Interviewer: The target is ribonuclease P protein component 2 from a Methanosarcinales archaeon: MVMRLLPSLRERRRYLAFEMLSENAITRRDFNRELERGALSLLGDSGASECRMSLLLFDGAQGKGRGWGIIRCVHTHTLETRAAIATICEVGGSRVAVRVIGTSGTVKGAKRFFD

The starting nanobody, numbered sequentially along its chain: QVKLEESGGGLVQAGGSLRLSCAASGSVDSINVMGWFRQAPGKEREFVADISRNGRDTYYADSVKGRFTIYRDNYKNTVYLQMNSLKPEDTAVYYCNARDILREKRYWGQGTQVTVSS

Backbone model:
Amino acid sequence: MVMRLLPSLRERRRYLAFEMLSENAITRRDFNRELERGALSLLGDSGASECRMSLLLFDGAQGKGRGWGIIRCVHTHTLETRAAIATICEVGGSRVAVRVIGTSGTVKGAKRFFD
Amino acid sequence: QVKLEESGGGLVQAGGSLRLSCAASGSVDSINVMGWFRQAPGKEREFVADISRNGRDTYYADSVKGRFTIYRDNYKNTVYLQMNSLKPEDTAVYYCNARDILREKRYWGQGTQVTVSS
């Protein structure tokens, strides 16, 4: 059993920059729904909750093509978060492929993967 | 705001080549990705190719891979599409596109006509 840190000790965050290939336009809402579904399916309620995933940035595909975004999680659950992302193969009935292109401890660092 | 101006379209015989140019002006430092889409009469606009700011990350639609090359000149904020081995099915209006990923904004040019005769 892992000892929990008190609220006064800040949990470190990780920021996963990703690329998405899509057959159709993909909305933030539908992507986030599929991310949540994938996390629940892979990790269960407790596991998904402990990742504390948040979709901070989403510039979806404008039809067939590429999209990009940033997902935040806690640093101790980066591998689980990457695994949940890897399960996403369809969003809103459209085929997608999502690939984490980099990770960083800061938002600024993650944004540089879009250079 | 970002403004995109395409040039280089025209009429060419099948098997020929053209080079499209897209010059970006305005708030160009915020642009992460530039690329090209095309739209043939009666069809939906389709992705052709795009390229990252540093010019190293490119992606192509399957229908143009091996025949088209996207590249950029960062000093001029200009992206090029070299189109070789052109086919009649490449006939379309070609639109330049720019993405400000961080602000989730997209910009479009007015298009340049490419016509490939058989």

Designer: Every structure and outcome here is predicted, and none is measured.

Interviewer: In the binder's CDR3, N97 hydrogen-bonds to target Q62, while R106 salt-bridges target D59 and contacts G60 and Q62. Would N to L at position 97 with R to F at position 106 be a step backward?

Designer: Yes, predicted binding worsens sharply, and no reliable pose emerges. Two hydrophobic replacements may be too much for this polar patch.

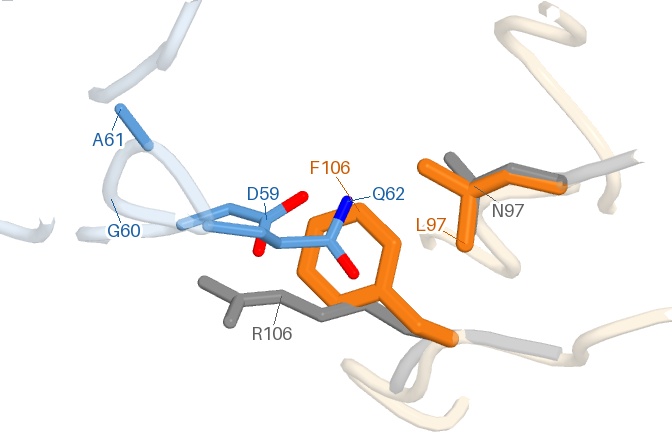
Both edits, at 97 and 106, overlaid on the earlier pose near target D59 and Q62, with old side chains gray, new ones orange and target residues blue. Here and below, any dashes link polar atoms that lie close in one sampled model; the text goes by what most predictions agree on, which may be fewer bonds.

Interviewer: Binder R99 salt-bridges target D59, bonds to three target backbone positions and rests on W68. Binder L102 touches target K111 and F114. Tell me whether R to S at position 99 with L to R at position 102 affects binding.

Designer: It seems to: predicted binding weakens greatly. Serine keeps just a hydrogen bond to target D59, and the new arginine sits beside positive target K111. Lost anchoring and repulsion could both contribute.

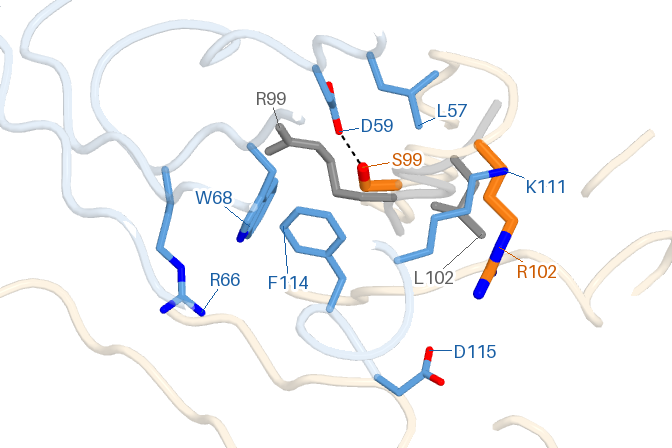
The edits at 99 and 102, with target D59, W68 and K111.

Interviewer: I only have budget for variants that improve binding. Binder D50 salt-bridges target R66, and binder I101 lies against target W68 and F114. Does D to M at position 50 with I to F at position 101 qualify?

Designer: It doesn't; predicted binding plunges, leaving no trustworthy pose. Methionine cannot pair charges, and phenylalanine may crowd the target's rings.

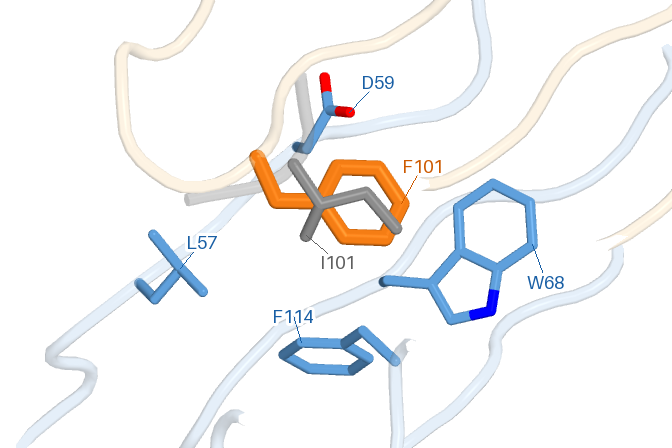
I to F at position 101, overlaid on the earlier pose by target W68 and F114.

Interviewer: Binder N32, in CDR1, touches target F114. Binder D57, in CDR2, salt-bridges target R66 but lies near negative E19. Would N to L at position 32 with D to N at position 57 set us back?

Designer: Yes, modelled binding worsens. Leucine still touches target F114, and asparagine hydrogen-bonds to R66. The clash of charges goes along with the salt bridge, so the contacts give no clear explanation.

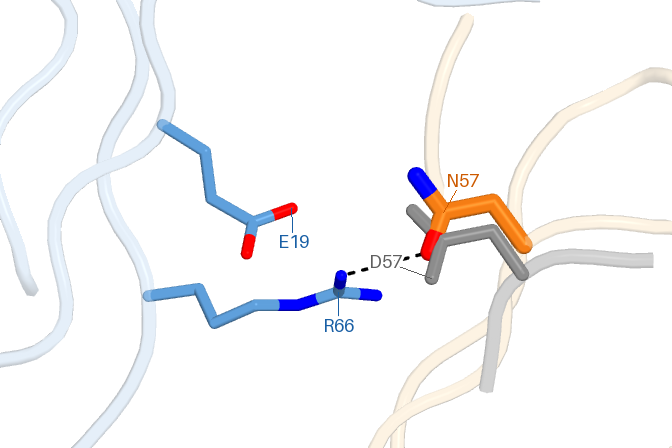
D to N at position 57, with target E19 and R66.

Interviewer: Binder V33 rests on target W68, and binder Y59 on target L21 and R66. Does V to T at position 33 with Y to W at position 59 affect binding?

Designer: It seems to: predicted binding is far weaker, and the pose is uncertain. Threonine adds polarity to a hydrophobic contact, while tryptophan may not fit tyrosine's space.

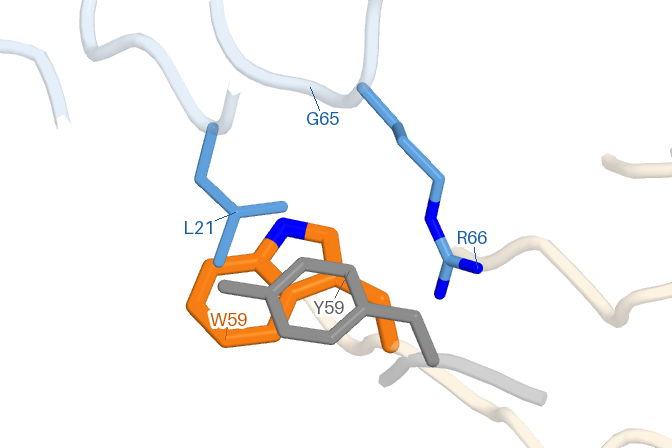
Y to W at position 59, with target L21, G65 and R66.

Interviewer: Binder D50 pairs with target R66, and binder N97 with target Q62. Does D to E at position 50 with N to Q at position 97 earn my budget?

Designer: It doesn't; computed binding drops steeply. Glutamate keeps the salt bridge, but glutamine only grazes target Q62, and binder R106 loses its contact there. Each side chain gains one carbon, so length may matter even when chemistry is preserved.

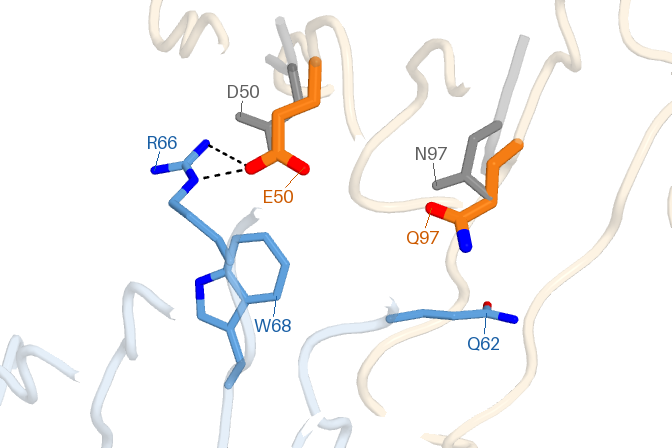
The edits at 50 and 97, with target Q62, R66 and W68.

Interviewer: Would N to G at position 97 with I to T at position 101 be a step backward? Those binder residues meet target Q62 and the W68–F114 pair, respectively.

Designer: Yes, a big one in the prediction, with no dependable pose. Glycine may loosen CDR3, and threonine offers the rings less hydrophobic surface.

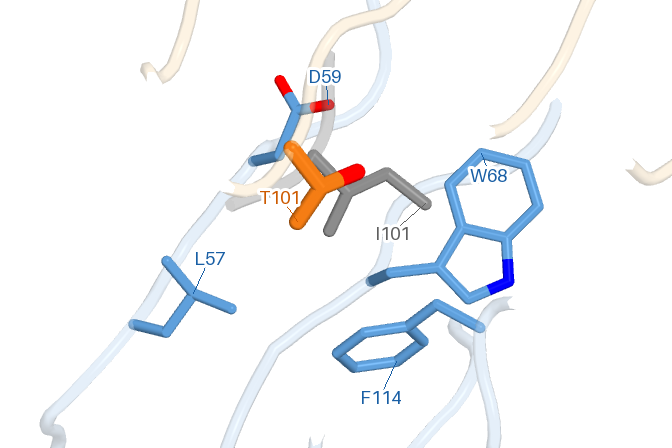
I to T at position 101, overlaid on the earlier pose near target W68 and F114.

Interviewer: Binder S52, in CDR2, grazes target D115, and binder R106 meets target D59, G60 and Q62. Tell me whether S to G at position 52 with R to L at position 106 affects binding.

Designer: It doesn't appear to; the prediction is about level, so the starting design remains the incumbent, our best so far. Glycine makes no lasting contact, leucine touches only target Q62, and binder N97 loses its hydrogen bond, while binder I101 gains contact with target D59. The salt bridge from 106 thus looks dispensable.

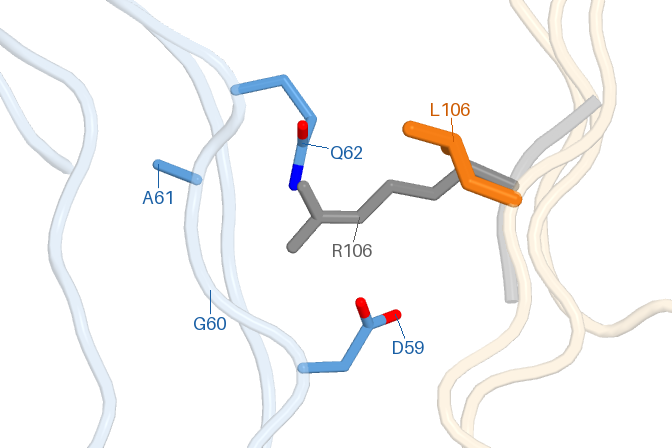
R to L at position 106, with target D59, G60 and Q62.

Interviewer: Is S to Q at position 52 with I to D at position 101 worth funding? The serine brushes target D115, and the isoleucine sits against target W68 and F114.

Designer: No; predicted binding falls heavily, without a credible pose. Burying a charge against aromatic rings is probably costly, though glutamine may contribute.

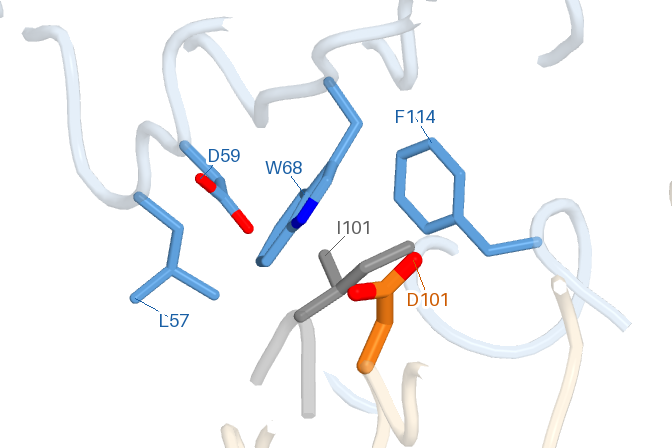
I to D at position 101, with target D59, W68 and F114.

Interviewer: Binder S52 skims target D115, and binder L102 contacts target K111 and F114. Would S to N at position 52 with L to T at position 102 be a step backward?

Designer: No, a predicted step forward, and this variant becomes the incumbent. Asparagine lies against target D115 and hydrogen-bonds to its backbone, and binder N32 gains a bond to D115 too. Threonine touches target L57 and K111. A richer polar network plausibly helps, though the edits share the credit.

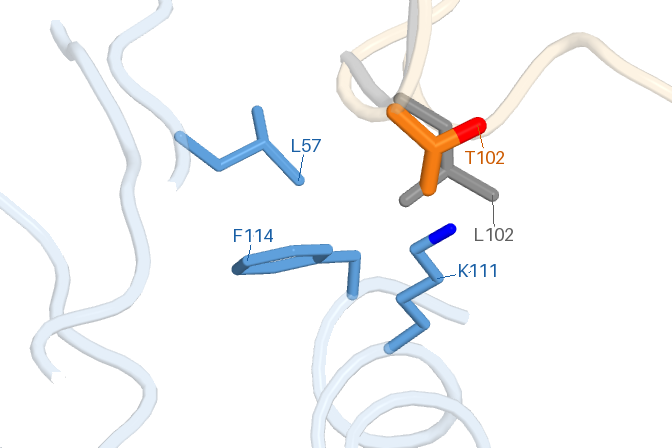
L to T at position 102, with target L57, K111 and F114.

Interviewer: Binder D57 still sits between target E19 and R66, and binder R106 salt-bridges target D59. Does D to S at position 57 with R to H at position 106 affect binding?

Designer: It seems to: predicted binding improves, and both edits carry forward. Serine bonds to target R66 through side chain and backbone, without repelling E19. Histidine bonds to target D59 and touches Q62, and binder N54 adds a backbone bond with target D115. Well-placed hydrogen bonds can apparently replace these salt bridges.

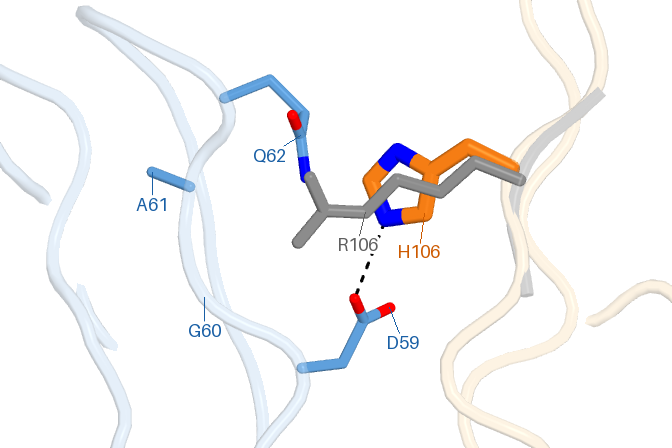
R to H at position 106, with target D59, G60 and Q62.

Interviewer: Binder R53 salt-bridges target D115, and binder S57 bonds to target R66. Does R to T at position 53 with S to D at position 57 qualify for my budget?

Designer: It doesn't; predicted binding drops sharply, and the pose becomes unreliable. Earlier designs hold their pose with aspartate at 57, so I suspect the loss of binder R53.

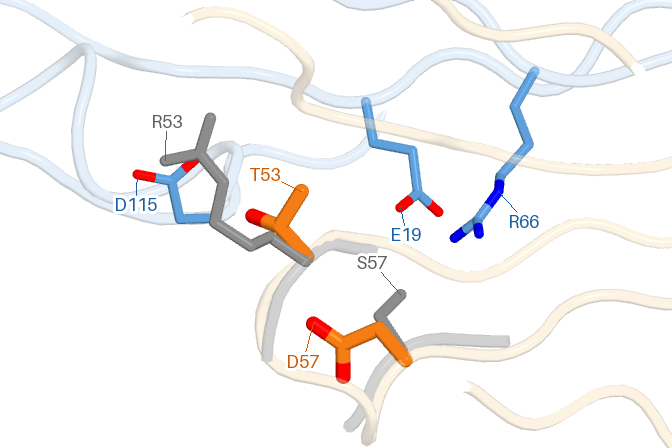
The edits at 53 and 57, overlaid on the earlier pose with target E19, R66 and D115.

Interviewer: Binder T102 touches target L57 and K111, and binder H106 meets target D59 and Q62. Would T to L at position 102 with H to D at position 106 cost us ground?

Designer: Yes, modelled binding worsens. Leucine regains target F114, but aspartate loses the bond to target D59, and three binder residues lose contacts with target D115. An acid may be unwelcome near D59, or leucine's bulk may shift the binder.

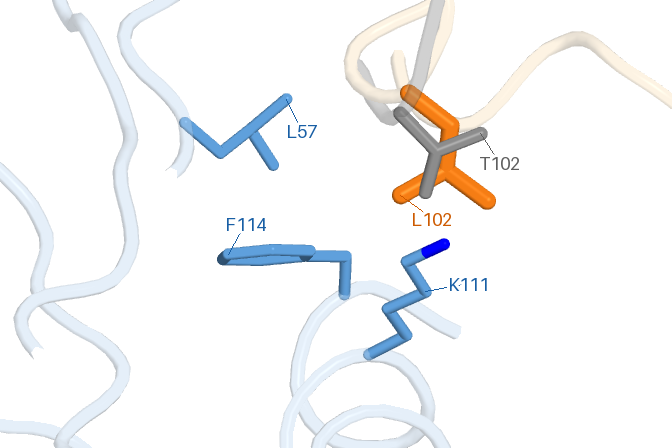
T to L at position 102, with target L57, K111 and F114.

Interviewer: Binder T102 rests on target L57 and K111. Binder E104 salt-bridges target R28, bonds to the F58 backbone and touches D59. Tell me whether T to G at position 102 with E to L at position 104 affects binding.

Designer: It seems to: predicted binding improves, giving a new incumbent. Glycine hardly touches the target, leucine settles against target L57 and D59, and binder H106 gains a bond to target Q62. Hydrophobic contact may outweigh the lost salt bridge, perhaps with glycine making room.

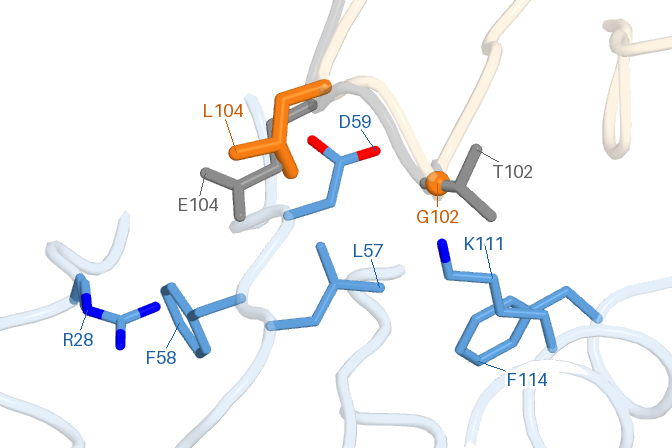
The edits at 102 and 104, with target R28, L57, D59 and K111.

Interviewer: Binder N32 touches target F114 and bonds to D115, while binder L104 covers target L57 and D59. Does N to I at position 32 with L to A at position 104 make the budget?

Designer: It doesn't; computed binding goes far down. Isoleucine touches target W68 and F114 but cannot bond to D115, and alanine merely brushes target F58. Either loss could be responsible.

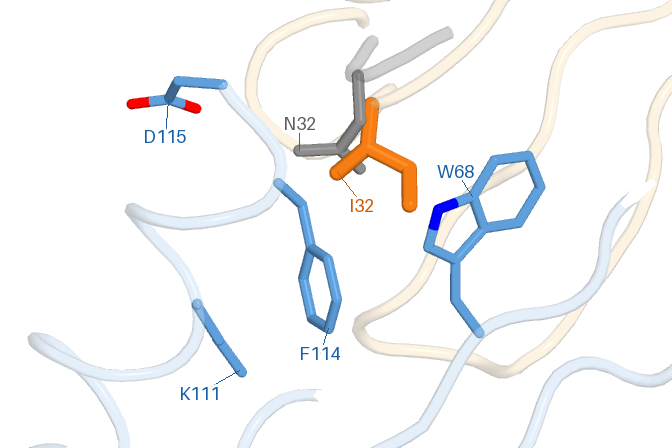
N to I at position 32, with target W68, F114 and D115.

Interviewer: Binder V33 and R99 both touch target W68, and R99 also grips target D59 and nearby backbone. Would V to L at position 33 with R to L at position 99 be a step backward?

Designer: Yes, predicted binding is much worse, with no convincing pose. Leucine cannot supply arginine's hydrogen bonds, a loss this variant shares with the serine one. Extra bulk at 33 may also hurt.

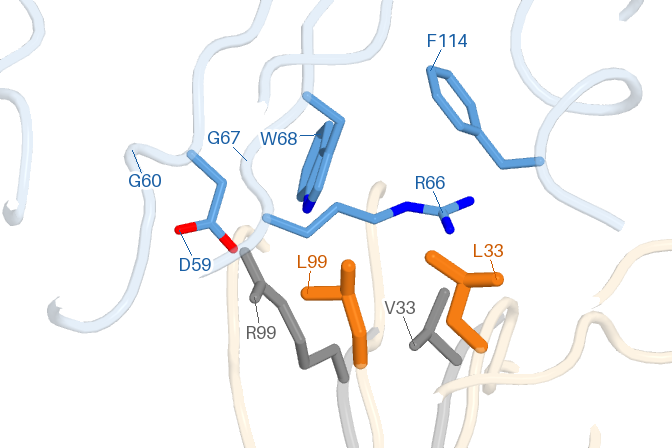
The edits at 33 and 99, with target D59, R66 and W68.

Interviewer: Binder Y59 lies on target L21, G65 and R66, while binder N97 now has no stable target contact. Does Y to E at position 59 with N to G at position 97 affect binding?

Designer: It seems to: predicted binding weakens greatly. Neither new residue holds the target, and binder R53 loses its salt bridge to target D115. The tyrosine ring probably helps seat the binder, and N97 may support CDR3's shape.

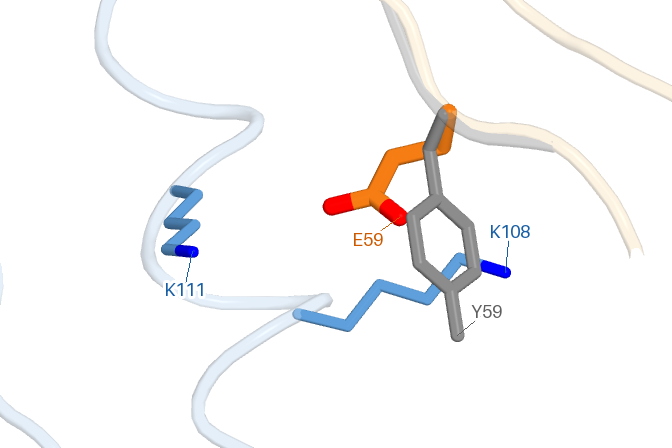
Y to E at position 59, with the old binder overlaid on the new pose and target K108 and K111 drawn.

Interviewer: Binder R53 pairs with target D115, and binder I101 contacts target W68 and F114. Does R to I at position 53 with I to Q at position 101 qualify for funding?

Designer: It doesn't; predicted binding falls steeply, and no pose is reliable. The variant gives up both a charge pair and a hydrophobic side chain, and either could matter.

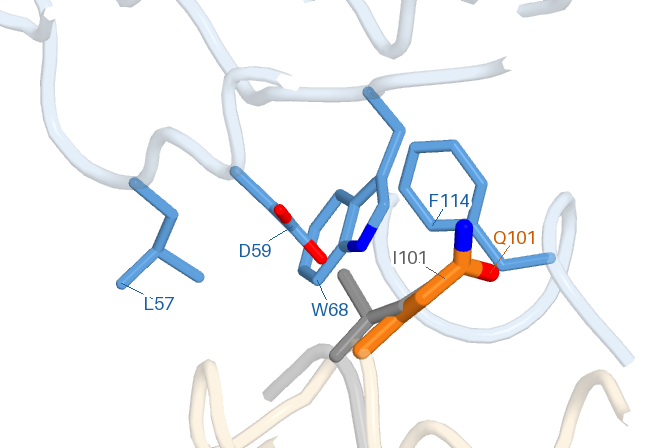
I to Q at position 101, with target W68 and F114.

Interviewer: Which design comes out best?

Designer: The incumbent carrying N52, S57, G102, L104 and H106. Its predicted binding is far better than the starting design's, with a confidently modelled interface: QVKLEESGGGLVQAGGSLRLSCAASGSVDSINVMGWFRQAPGKEREFVADINRNGRSTYYADSVKGRFTIYRDNYKNTVYLQMNSLKPEDTAVYYCNARDIGRLKHYWGQGTQVTVSS

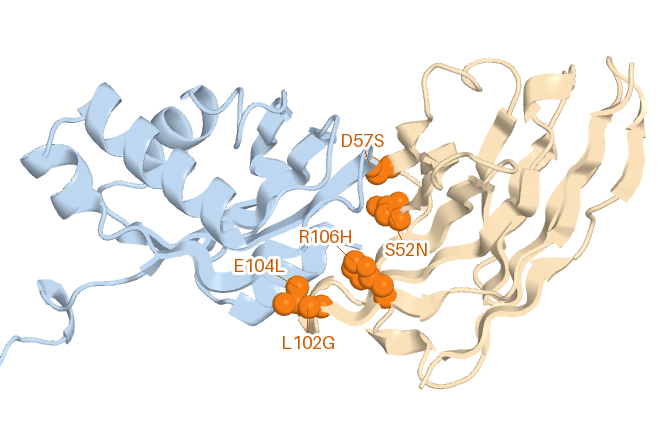
The final complex, with the target pale blue, the binder pale orange and side chains that differ from the start as orange spheres.

Interviewer: What does this target want from a binder?

Designer: The predictions favor binder R99 anchoring target D59 and nearby backbone, with V33 and I101 against target W68, and I101 also reaching F114. Target R66 suits a short acid at binder position 50, serine at 57 and tyrosine at 59. Target D115 suits polar partners: binder N32, N52, R53 and N54. In CDR3, the predictions also favor a small residue at 102, leucine at 104 against target L57, and histidine at 106 bonding to target D59 and Q62.

They disfavor positive charge beside target K111 and an acid at binder position 106. Every variant altering binder position 33, 50, 53, 59, 97, 99 or 101 is predicted to be far worse, so those are best left alone, although the edits come in pairs and no single one is tested in isolation.